# Side-chain swaps in a minibinder against a winged helix DNA-binding domain protein

The target is a winged helix DNA-binding domain protein from Pseudomonadota.

Target sequence: MPLEIRPSQALRLWRQVHLDLVRDGESDLSARQTAILLTIYLELPPHTVRGLAAQLGVTKPVITRALDTMGKLGLVTRRRDETDRRNVVIQRTVAGALAVERLADRVVERAREIGAG

Starting binder sequence: VIPELEYAVRRLERKIRARARMFERQMADPGVTEERGAGLRREAARTRRLLMSALGVVREELARARAAQ

The predicted pose of the binder on its target:
């Protein structure tokens, strides 16, 4: 069956997922940071600062600042490419992988509830 | 560390199996058109790739933790 969702259901889903994130409280990622995190975990590696900046239509300092924040939270790590030291490669972590999976579970759960009523 | 990683492996493995069974049930629906079936297959592949990627990260860390003992 195709996924059919009305605007009111979409906003209710968005709200409930965000309330869950607030309630569980550990990280308060901006929309930009969340988009970067999901890109790193959903798209095929390798991920680089340059590649993310190009893909998302933002500057490299914007990516670097987001990665600083997510790195302090343990959600990603960085290393320099040994073949091109100007190139910063982003790596996934256990904590980041599990955080993305928890977010997916939360979205699925809230979508199920909204569809049921 | 090691027990938490082992738990995460088992949980991800269960999710992979559960999603595979869900996909099989969806494809067995006699009302599924070729177009809908192709869409379901692409979605299942994306879900499997996401879960397998997460499992790979956890398995690599578990292997490192066991080797350090």
């Amino acid at each position: 069956m195709p996924l059919e969702i009305r605007p009111s259901q979409a906003l209710r889903l968005w709200r409930q997922v965000h309330l869950d994130l607030v309630r569980d409280g550990e990280s308060d990622l901006s929309a930009r940071q969340t988009a970067i995190l999901l890109t790193i975990y959903l798209e095929l590696p390798p991920h680089t600062v340059r590649g993310l900046a190009a893909q998302l239509g933002v500057t490299k300092p914007v990516i670097t600042r987001a990665l600083d924040t997510m790195g302090k939270l343990g959600l990603v790590t960085r290393r320099r490419d040994e073949t091109d030291r100007r190139n910063v490669v982003i790596q996934r972590t256990v904590a980041g992988a599990l955080a993305v999976e928890r977010l997916a579970d939360r979205v699925v759960e809230r979508a199920r509830e909204i569809g049921a009523g | 560390v090691i027990p938490e990683l082992e738990y995460a492996v088992r949980r991800l493995e269960r999710k992979i199996r559960a999603r595979a069974r869900m996909f099989e049930r969806q494809m067995a629906d006699p009302g599924v058109t070729e177009e809908r079936g192709a869409g379901l297959r692409r979605e299942a592949a994306r879900t499997r790739r996401l879960l397998m990627s997460a499992l790979g990260v956890v398995r690599e860390e578990l292997a490192r933790a066991r080797a350090a003992q």

All structures and binding effects here are computed by a model, not measured.

## p.Ala8His

The first mutant carries p.Ala8His in helix 1 of the binder and is far more likely to bind than the starting design, by the model. Alanine already rests against target Leu98, and histidine keeps that partner. Its ring may cover more of the leucine than a methyl group can.

Contacts also shift elsewhere, so the benefit need not be purely local. Binder Val58 now meets target Val94, while binder Arg11 loses its salt bridge to target Asp105, and binder Leu12 and Leu50 ease away from target Glu101 and Leu42, respectively. This mutant becomes the working design.

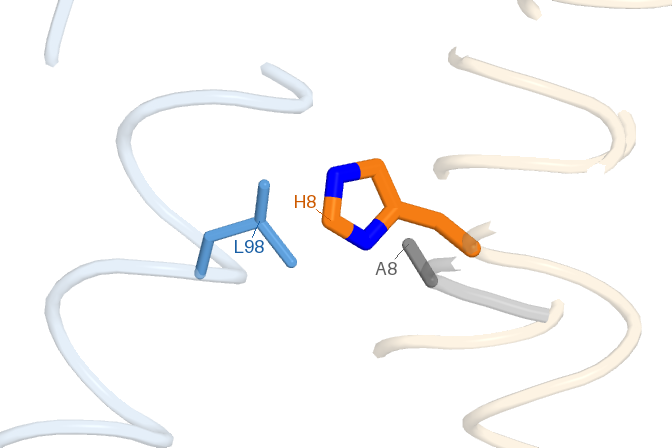
The p.Ala8His swap beside target Leu98, with the old side chain in gray, the new one in orange and the target in blue. In every panel, a dashed line is a polar contact in that particular model; the text counts only contacts that most of the models share.

## p.Glu61Trp

In helix 2, p.Glu61Trp is computed to be strongly unfavorable relative to the working design. Glutamate lies against target Val94. Tryptophan keeps that contact and adds a hydrogen bond to the backbone of target Arg92, so the contacts do not explain the decline. An extra hydrogen bond in a modelled structure is no guarantee of a better outcome. Glu61 stays.

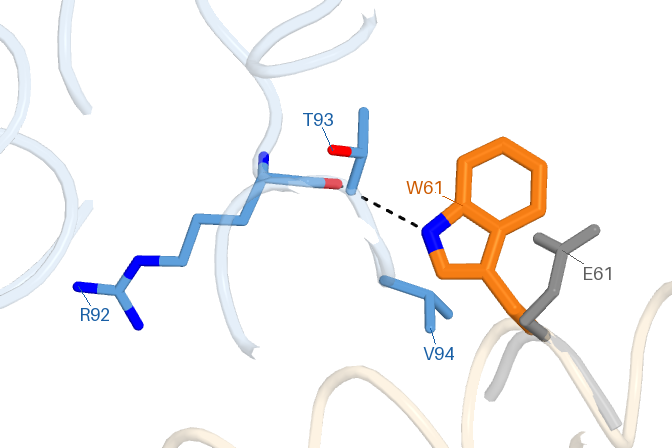
The p.Glu61Trp swap with target Arg92, Thr93 and Val94.

## p.Ser53Trp

The mutant with p.Ser53Trp, also in helix 2, is far inferior by the score. Serine forms a hydrogen bond with target Arg92, whereas the model cannot place the tryptophan with any certainty. The large indole may not fit where a small hydroxyl did, though the uncertain structure leaves this a guess. The working design keeps Ser53.

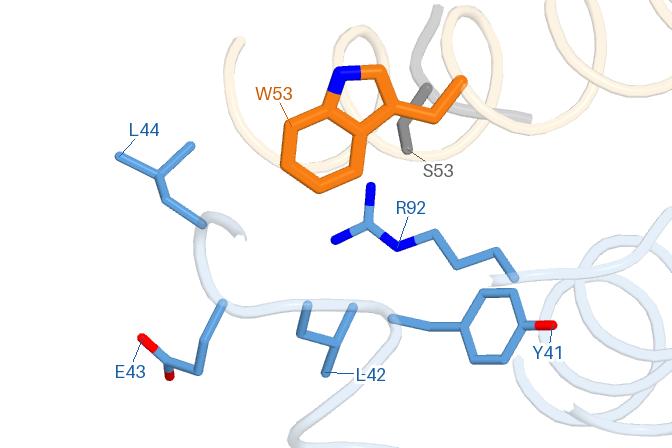
The p.Ser53Trp swap with target Tyr41, Leu42, Glu43, Leu44 and Arg92.

## p.Leu50Phe

One helical turn earlier, p.Leu50Phe is predicted to be helpful. Leucine only grazes target Leu42 and Val100, while phenylalanine settles against both and also reaches target Glu101. The broad, flat ring probably fills space over this largely nonpolar patch that leucine leaves open. Phe50 joins His8 in the working design.

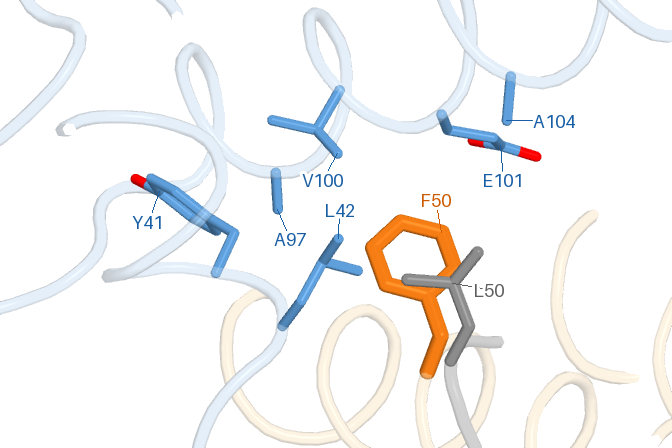
The p.Leu50Phe swap among target Tyr41, Leu42, Ala97, Val100, Glu101 and Ala104.

## p.Val1Asn and p.Ala54Val

This mutant combines p.Val1Asn, at the binder's N-terminal tip, with p.Ala54Val in helix 2, and it is superior by the score. Neither residue at position 1 holds a lasting contact with the target. At position 54, alanine hardly reaches target Ala97, but valine's two extra methyl groups bring it into close contact. Binder Val57 also gains contact with that alanine, while binder Ser53 loses its hydrogen bond to target Arg92.

Closer packing around the small target residue is the likelier explanation, although neither swap is tested alone. Both are carried into the working design.

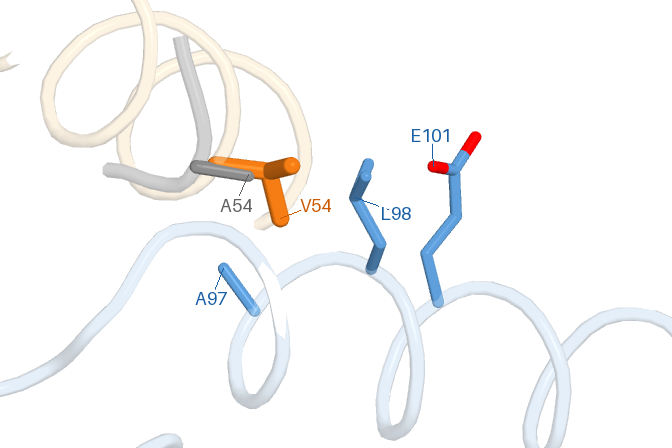
The p.Ala54Val swap with target Ala97, Leu98 and Glu101.

## p.Val57Thr

The helix 2 swap p.Val57Thr is computed to be roughly neutral. Valine nestles among target Arg92, Thr93, Val94 and Ala97, and threonine touches the same residues. The two side chains have nearly the same branched shape, with a hydroxyl standing in for a methyl, which suggests that this site tolerates some polarity if the shape is kept. With nothing gained, Val57 remains.

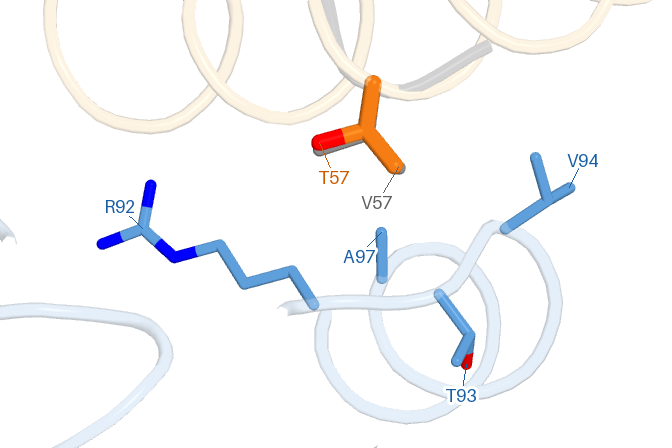
The p.Val57Thr swap with target Arg92, Thr93, Val94 and Ala97.

## p.Lys15Glu

With p.Lys15Glu in helix 1, the binder is much less likely to bind, by the model. Lysine forms salt bridges with target Glu101 and Asp105, which lie a turn apart on a target helix. Glutamate finds no stable partner. Reversing the charge removes those bridges and puts a negative group near an acidic patch, where it is probably repelled. Lys15 is retained.

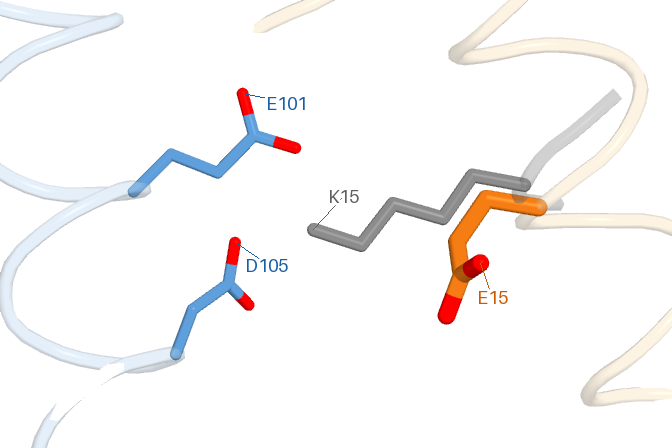
The p.Lys15Glu swap with target Glu101 and Asp105.

## p.Arg36Trp

Early in helix 2, p.Arg36Trp is predicted to be harmless but of no real help. In the working design, arginine only brushes target Met1, and tryptophan makes a similarly faint contact with target Pro2. The position seems to lie at the fringe of the interface, where even a large aromatic group finds little to cover. The swap is not kept.

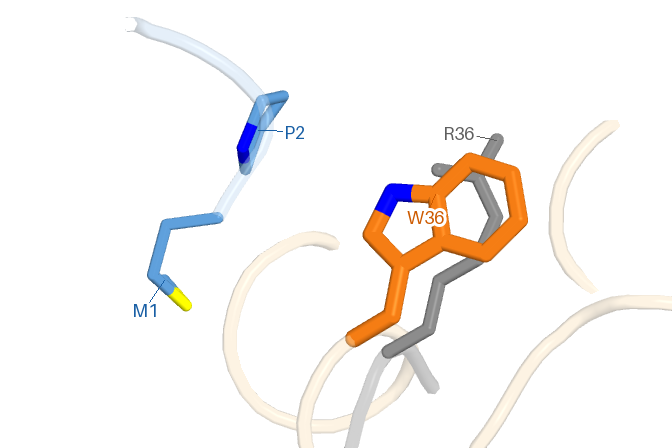
The p.Arg36Trp swap with target Met1 and Pro2.

## p.Leu12Phe

Back in helix 1, p.Leu12Phe is predicted to be very harmful. Leucine makes only glancing contact with target Glu101, while phenylalanine presses against both Leu98 and Glu101 of the target. At the same time, binder Phe50 loses its contact with target Glu101, and binder Val57 loses target Ala97.

One reading is that the ring makes room for itself at the expense of helix 2. A local gain has to be weighed against changes across the whole interface. The working design keeps Leu12.

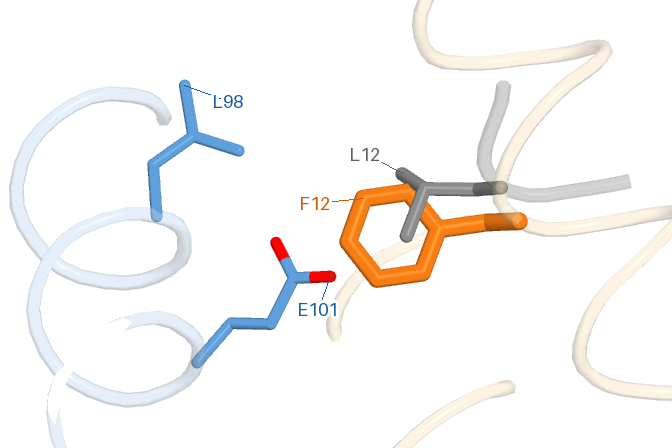
The p.Leu12Phe swap with target Leu98 and Glu101.

## p.Phe50Tyr and p.Val58Met

Two helix 2 swaps, p.Phe50Tyr and p.Val58Met, give a mutant that is markedly inferior by the score. Where phenylalanine spans target Leu42, Val100 and Glu101, tyrosine holds only Leu42. Methionine keeps valine's contact with target Val94 and extends to target Leu98. Elsewhere, binder Val54 comes away from target Ala97, and binder Arg19 ends up near the like charge of target Arg112.

The tyrosine hydroxyl may suit the nonpolar patch poorly, or the longer methionine may shift the helix. Their effects cannot be separated here, and neither is adopted.

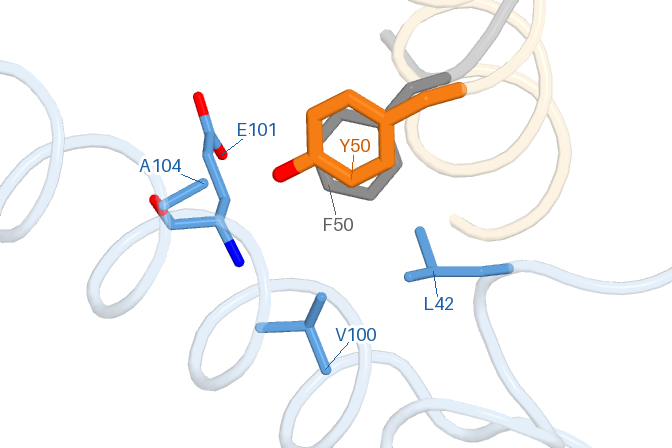
The p.Phe50Tyr swap with target Leu42, Val100, Glu101 and Ala104.

## p.Lys15Ala and p.Phe50Ile

Pairing p.Lys15Ala in helix 1 with p.Phe50Ile in helix 2 is computed to be highly unfavorable. Alanine, short and uncharged, cannot form lysine's salt bridges to target Glu101 and Asp105. Isoleucine still touches target Leu42 but lacks the ring's contacts with target Val100 and Glu101. The hydrogen bond from binder Ser53 to target Arg92 returns, evidently without making up the difference.

Either swap could contribute, in keeping with the earlier single mutants at these positions. Lys15 and Phe50 both stay.

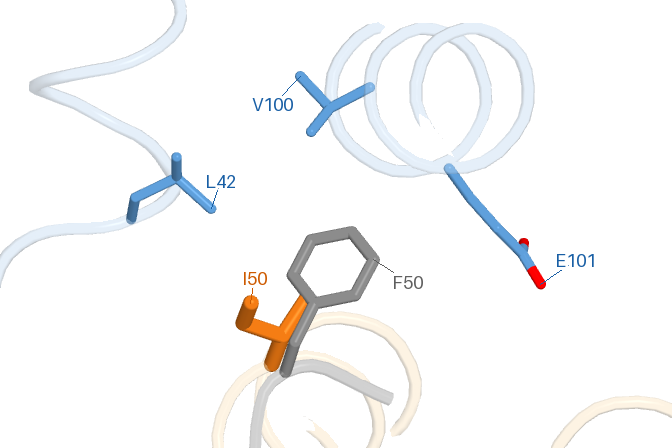
The p.Phe50Ile swap with target Leu42, Val100 and Glu101.

## p.Leu40Val

By the model, the helix 2 mutant p.Leu40Val is about as likely to bind as the working design. Neither leucine nor valine engages the target in a consistent way, so shortening this nonpolar side chain presumably takes nothing from the interface. Leu40 is left in place.

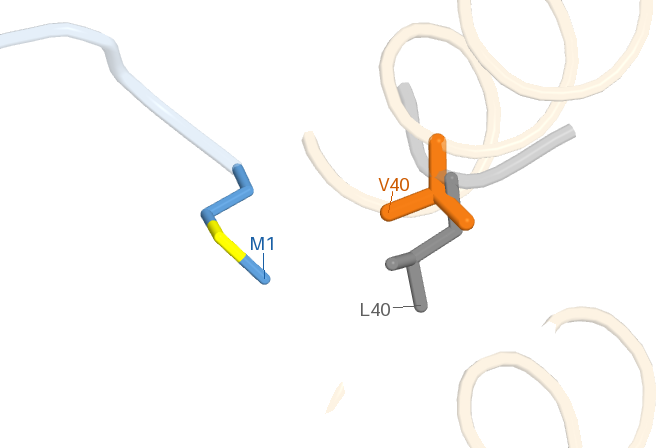
The p.Leu40Val swap with target Met1.

## p.Arg21Ala and p.Met22Glu

The neighboring helix 1 swaps p.Arg21Ala and p.Met22Glu are together computed to make little difference. Position 21 has no regular target partner before or after. Methionine at position 22 has none either, and its replacement just skims target Arg112. Glutamate and arginine can attract each other, but so marginal an encounter probably adds little. The working design is unchanged.

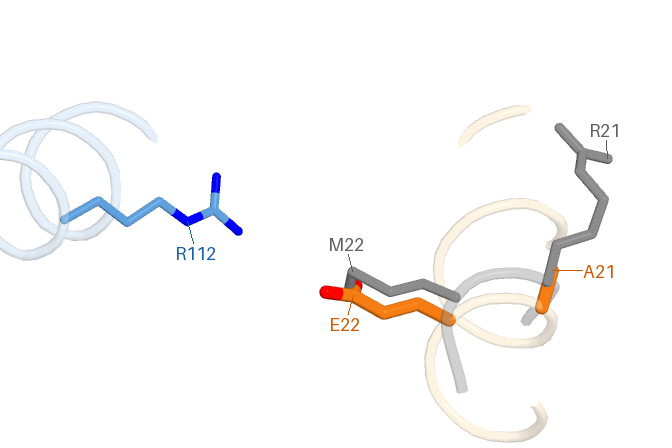
The p.Arg21Ala and p.Met22Glu swaps with target Arg112.

## p.Arg11Lys and p.Leu51Pro

A mutant bearing p.Arg11Lys in helix 1 and p.Leu51Pro in helix 2 is far less likely to bind, by the model. In the working design, Arg11 forms a salt bridge with target Glu101, which lysine fails to maintain despite its matching charge. Proline loses the faint contact that binder Leu51 has with the same glutamate, while binder Leu12 and Val54 come to rest against it.

Proline also lacks the backbone amide hydrogen that a helix relies on, so it may distort helix 2. The lost bridge and a disturbed helix are both plausible causes, and both swaps are set aside.

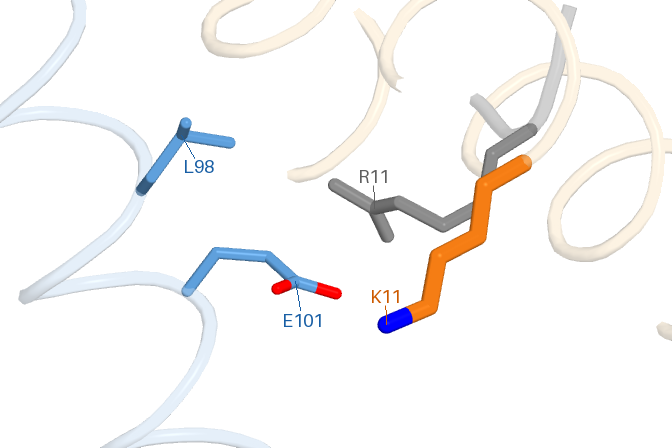
The p.Arg11Lys swap with target Leu98 and Glu101.

## p.Glu43Arg and p.Val57Met

Together, p.Glu43Arg and p.Val57Met in helix 2 are predicted to be severely harmful. Arginine reaches target Met1, where glutamate had no settled contact. Methionine keeps valine's target partners Arg92, Thr93, Val94 and Ala97, but binder Leu5 loses its hold on target Val94.

Since the valine-sized threonine is tolerated at position 57, the longer methionine may be crowding this site. A role for the charge reversal at position 43 cannot be excluded. Neither swap is carried forward.

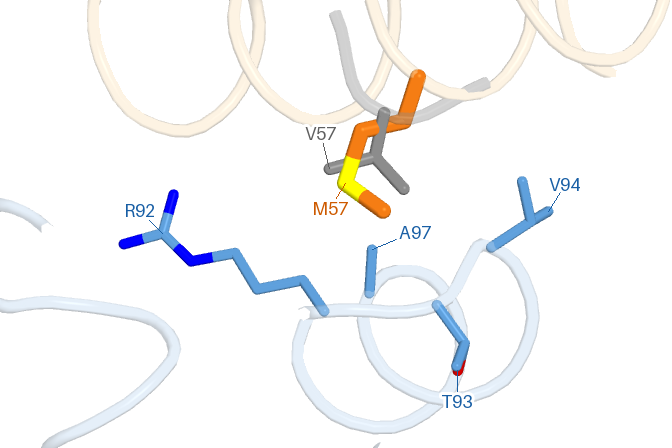
The p.Val57Met swap with target Arg92, Thr93, Val94 and Ala97.

## p.Arg11Ser and p.Glu43Gln

By the score, the combination of p.Arg11Ser in helix 1 and p.Glu43Gln in helix 2 is greatly inferior to the working design. Serine gives up arginine's salt bridge to target Glu101 and makes no dependable contact of its own. Glutamine, unlike the glutamate it replaces, lightly touches target Met1, and binder Val54 gains contact with target Glu101.

Both mutants that replace Arg11 lose its bridge and fare badly, which points to a role for the arginine. Each has a second swap, however, and both mutants that replace binder Glu43 also fare badly. The working design keeps both residues.

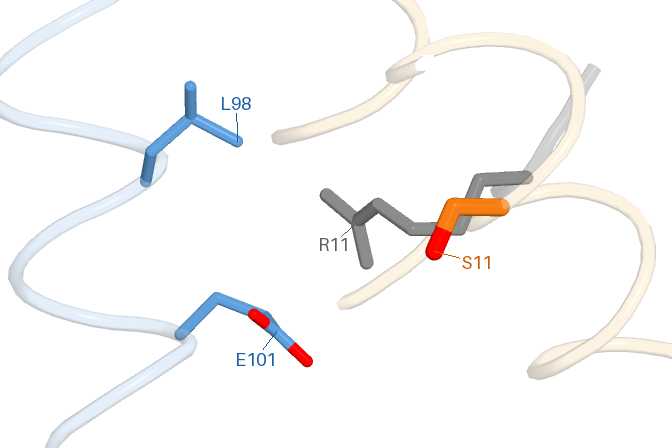
The p.Arg11Ser swap with target Leu98 and Glu101.

## The final design

The best design overall carries p.Val1Asn, p.Ala8His, p.Leu50Phe and p.Ala54Val. It is far more likely to bind than the starting design, by the model, and its interface is predicted with confidence.

Final binder sequence: NIPELEYHVRRLERKIRARARMFERQMADPGVTEERGAGLRREAARTRRFLMSVLGVVREELARARAAQ

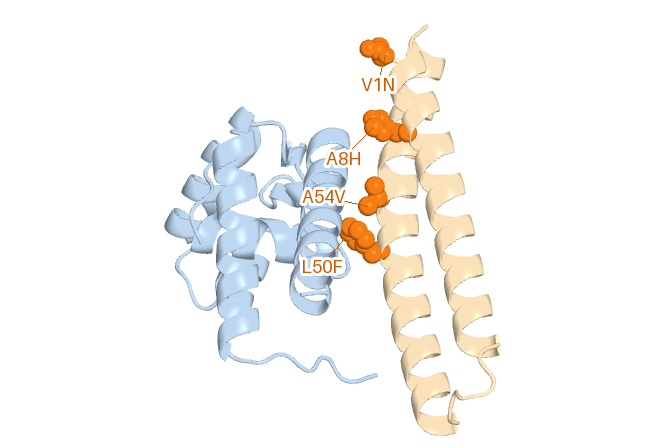
The whole final complex, with the target in pale blue, the binder in pale orange and the side chains that differ from the start as orange spheres.

## What this target wants from a binder

The predictions favor a binder that covers the target's nonpolar surface with closely fitted side chains. On helix 2, that means phenylalanine at position 50 against target Leu42, Val100 and Glu101, and a compact branched residue at position 57, either valine or threonine, against target Arg92, Thr93, Val94 and Ala97. Valine at position 54 appears to suit target Ala97, though it is introduced only alongside another swap. On helix 1, histidine is strongly preferred to alanine at position 8, over target Leu98. Binder Leu5, Val58 and Glu61 complete the packing around target Val94.

The predictions also favor positive charge facing target Glu101 and Asp105. Binder Lys15 bridges both and has the clearest support, while the case for binder Arg11 rests on paired swaps. The changes tried at binder positions 21, 22, 36 and 40 matter little.

The model disfavors a negative charge at binder position 15 and bulky aromatic residues at positions 12, 53 and 61, even where they add contacts. Paired swaps give less certain grounds for avoiding tyrosine or isoleucine at position 50, methionine at 57 or 58, proline at 51, and replacement of binder Arg11 or Glu43.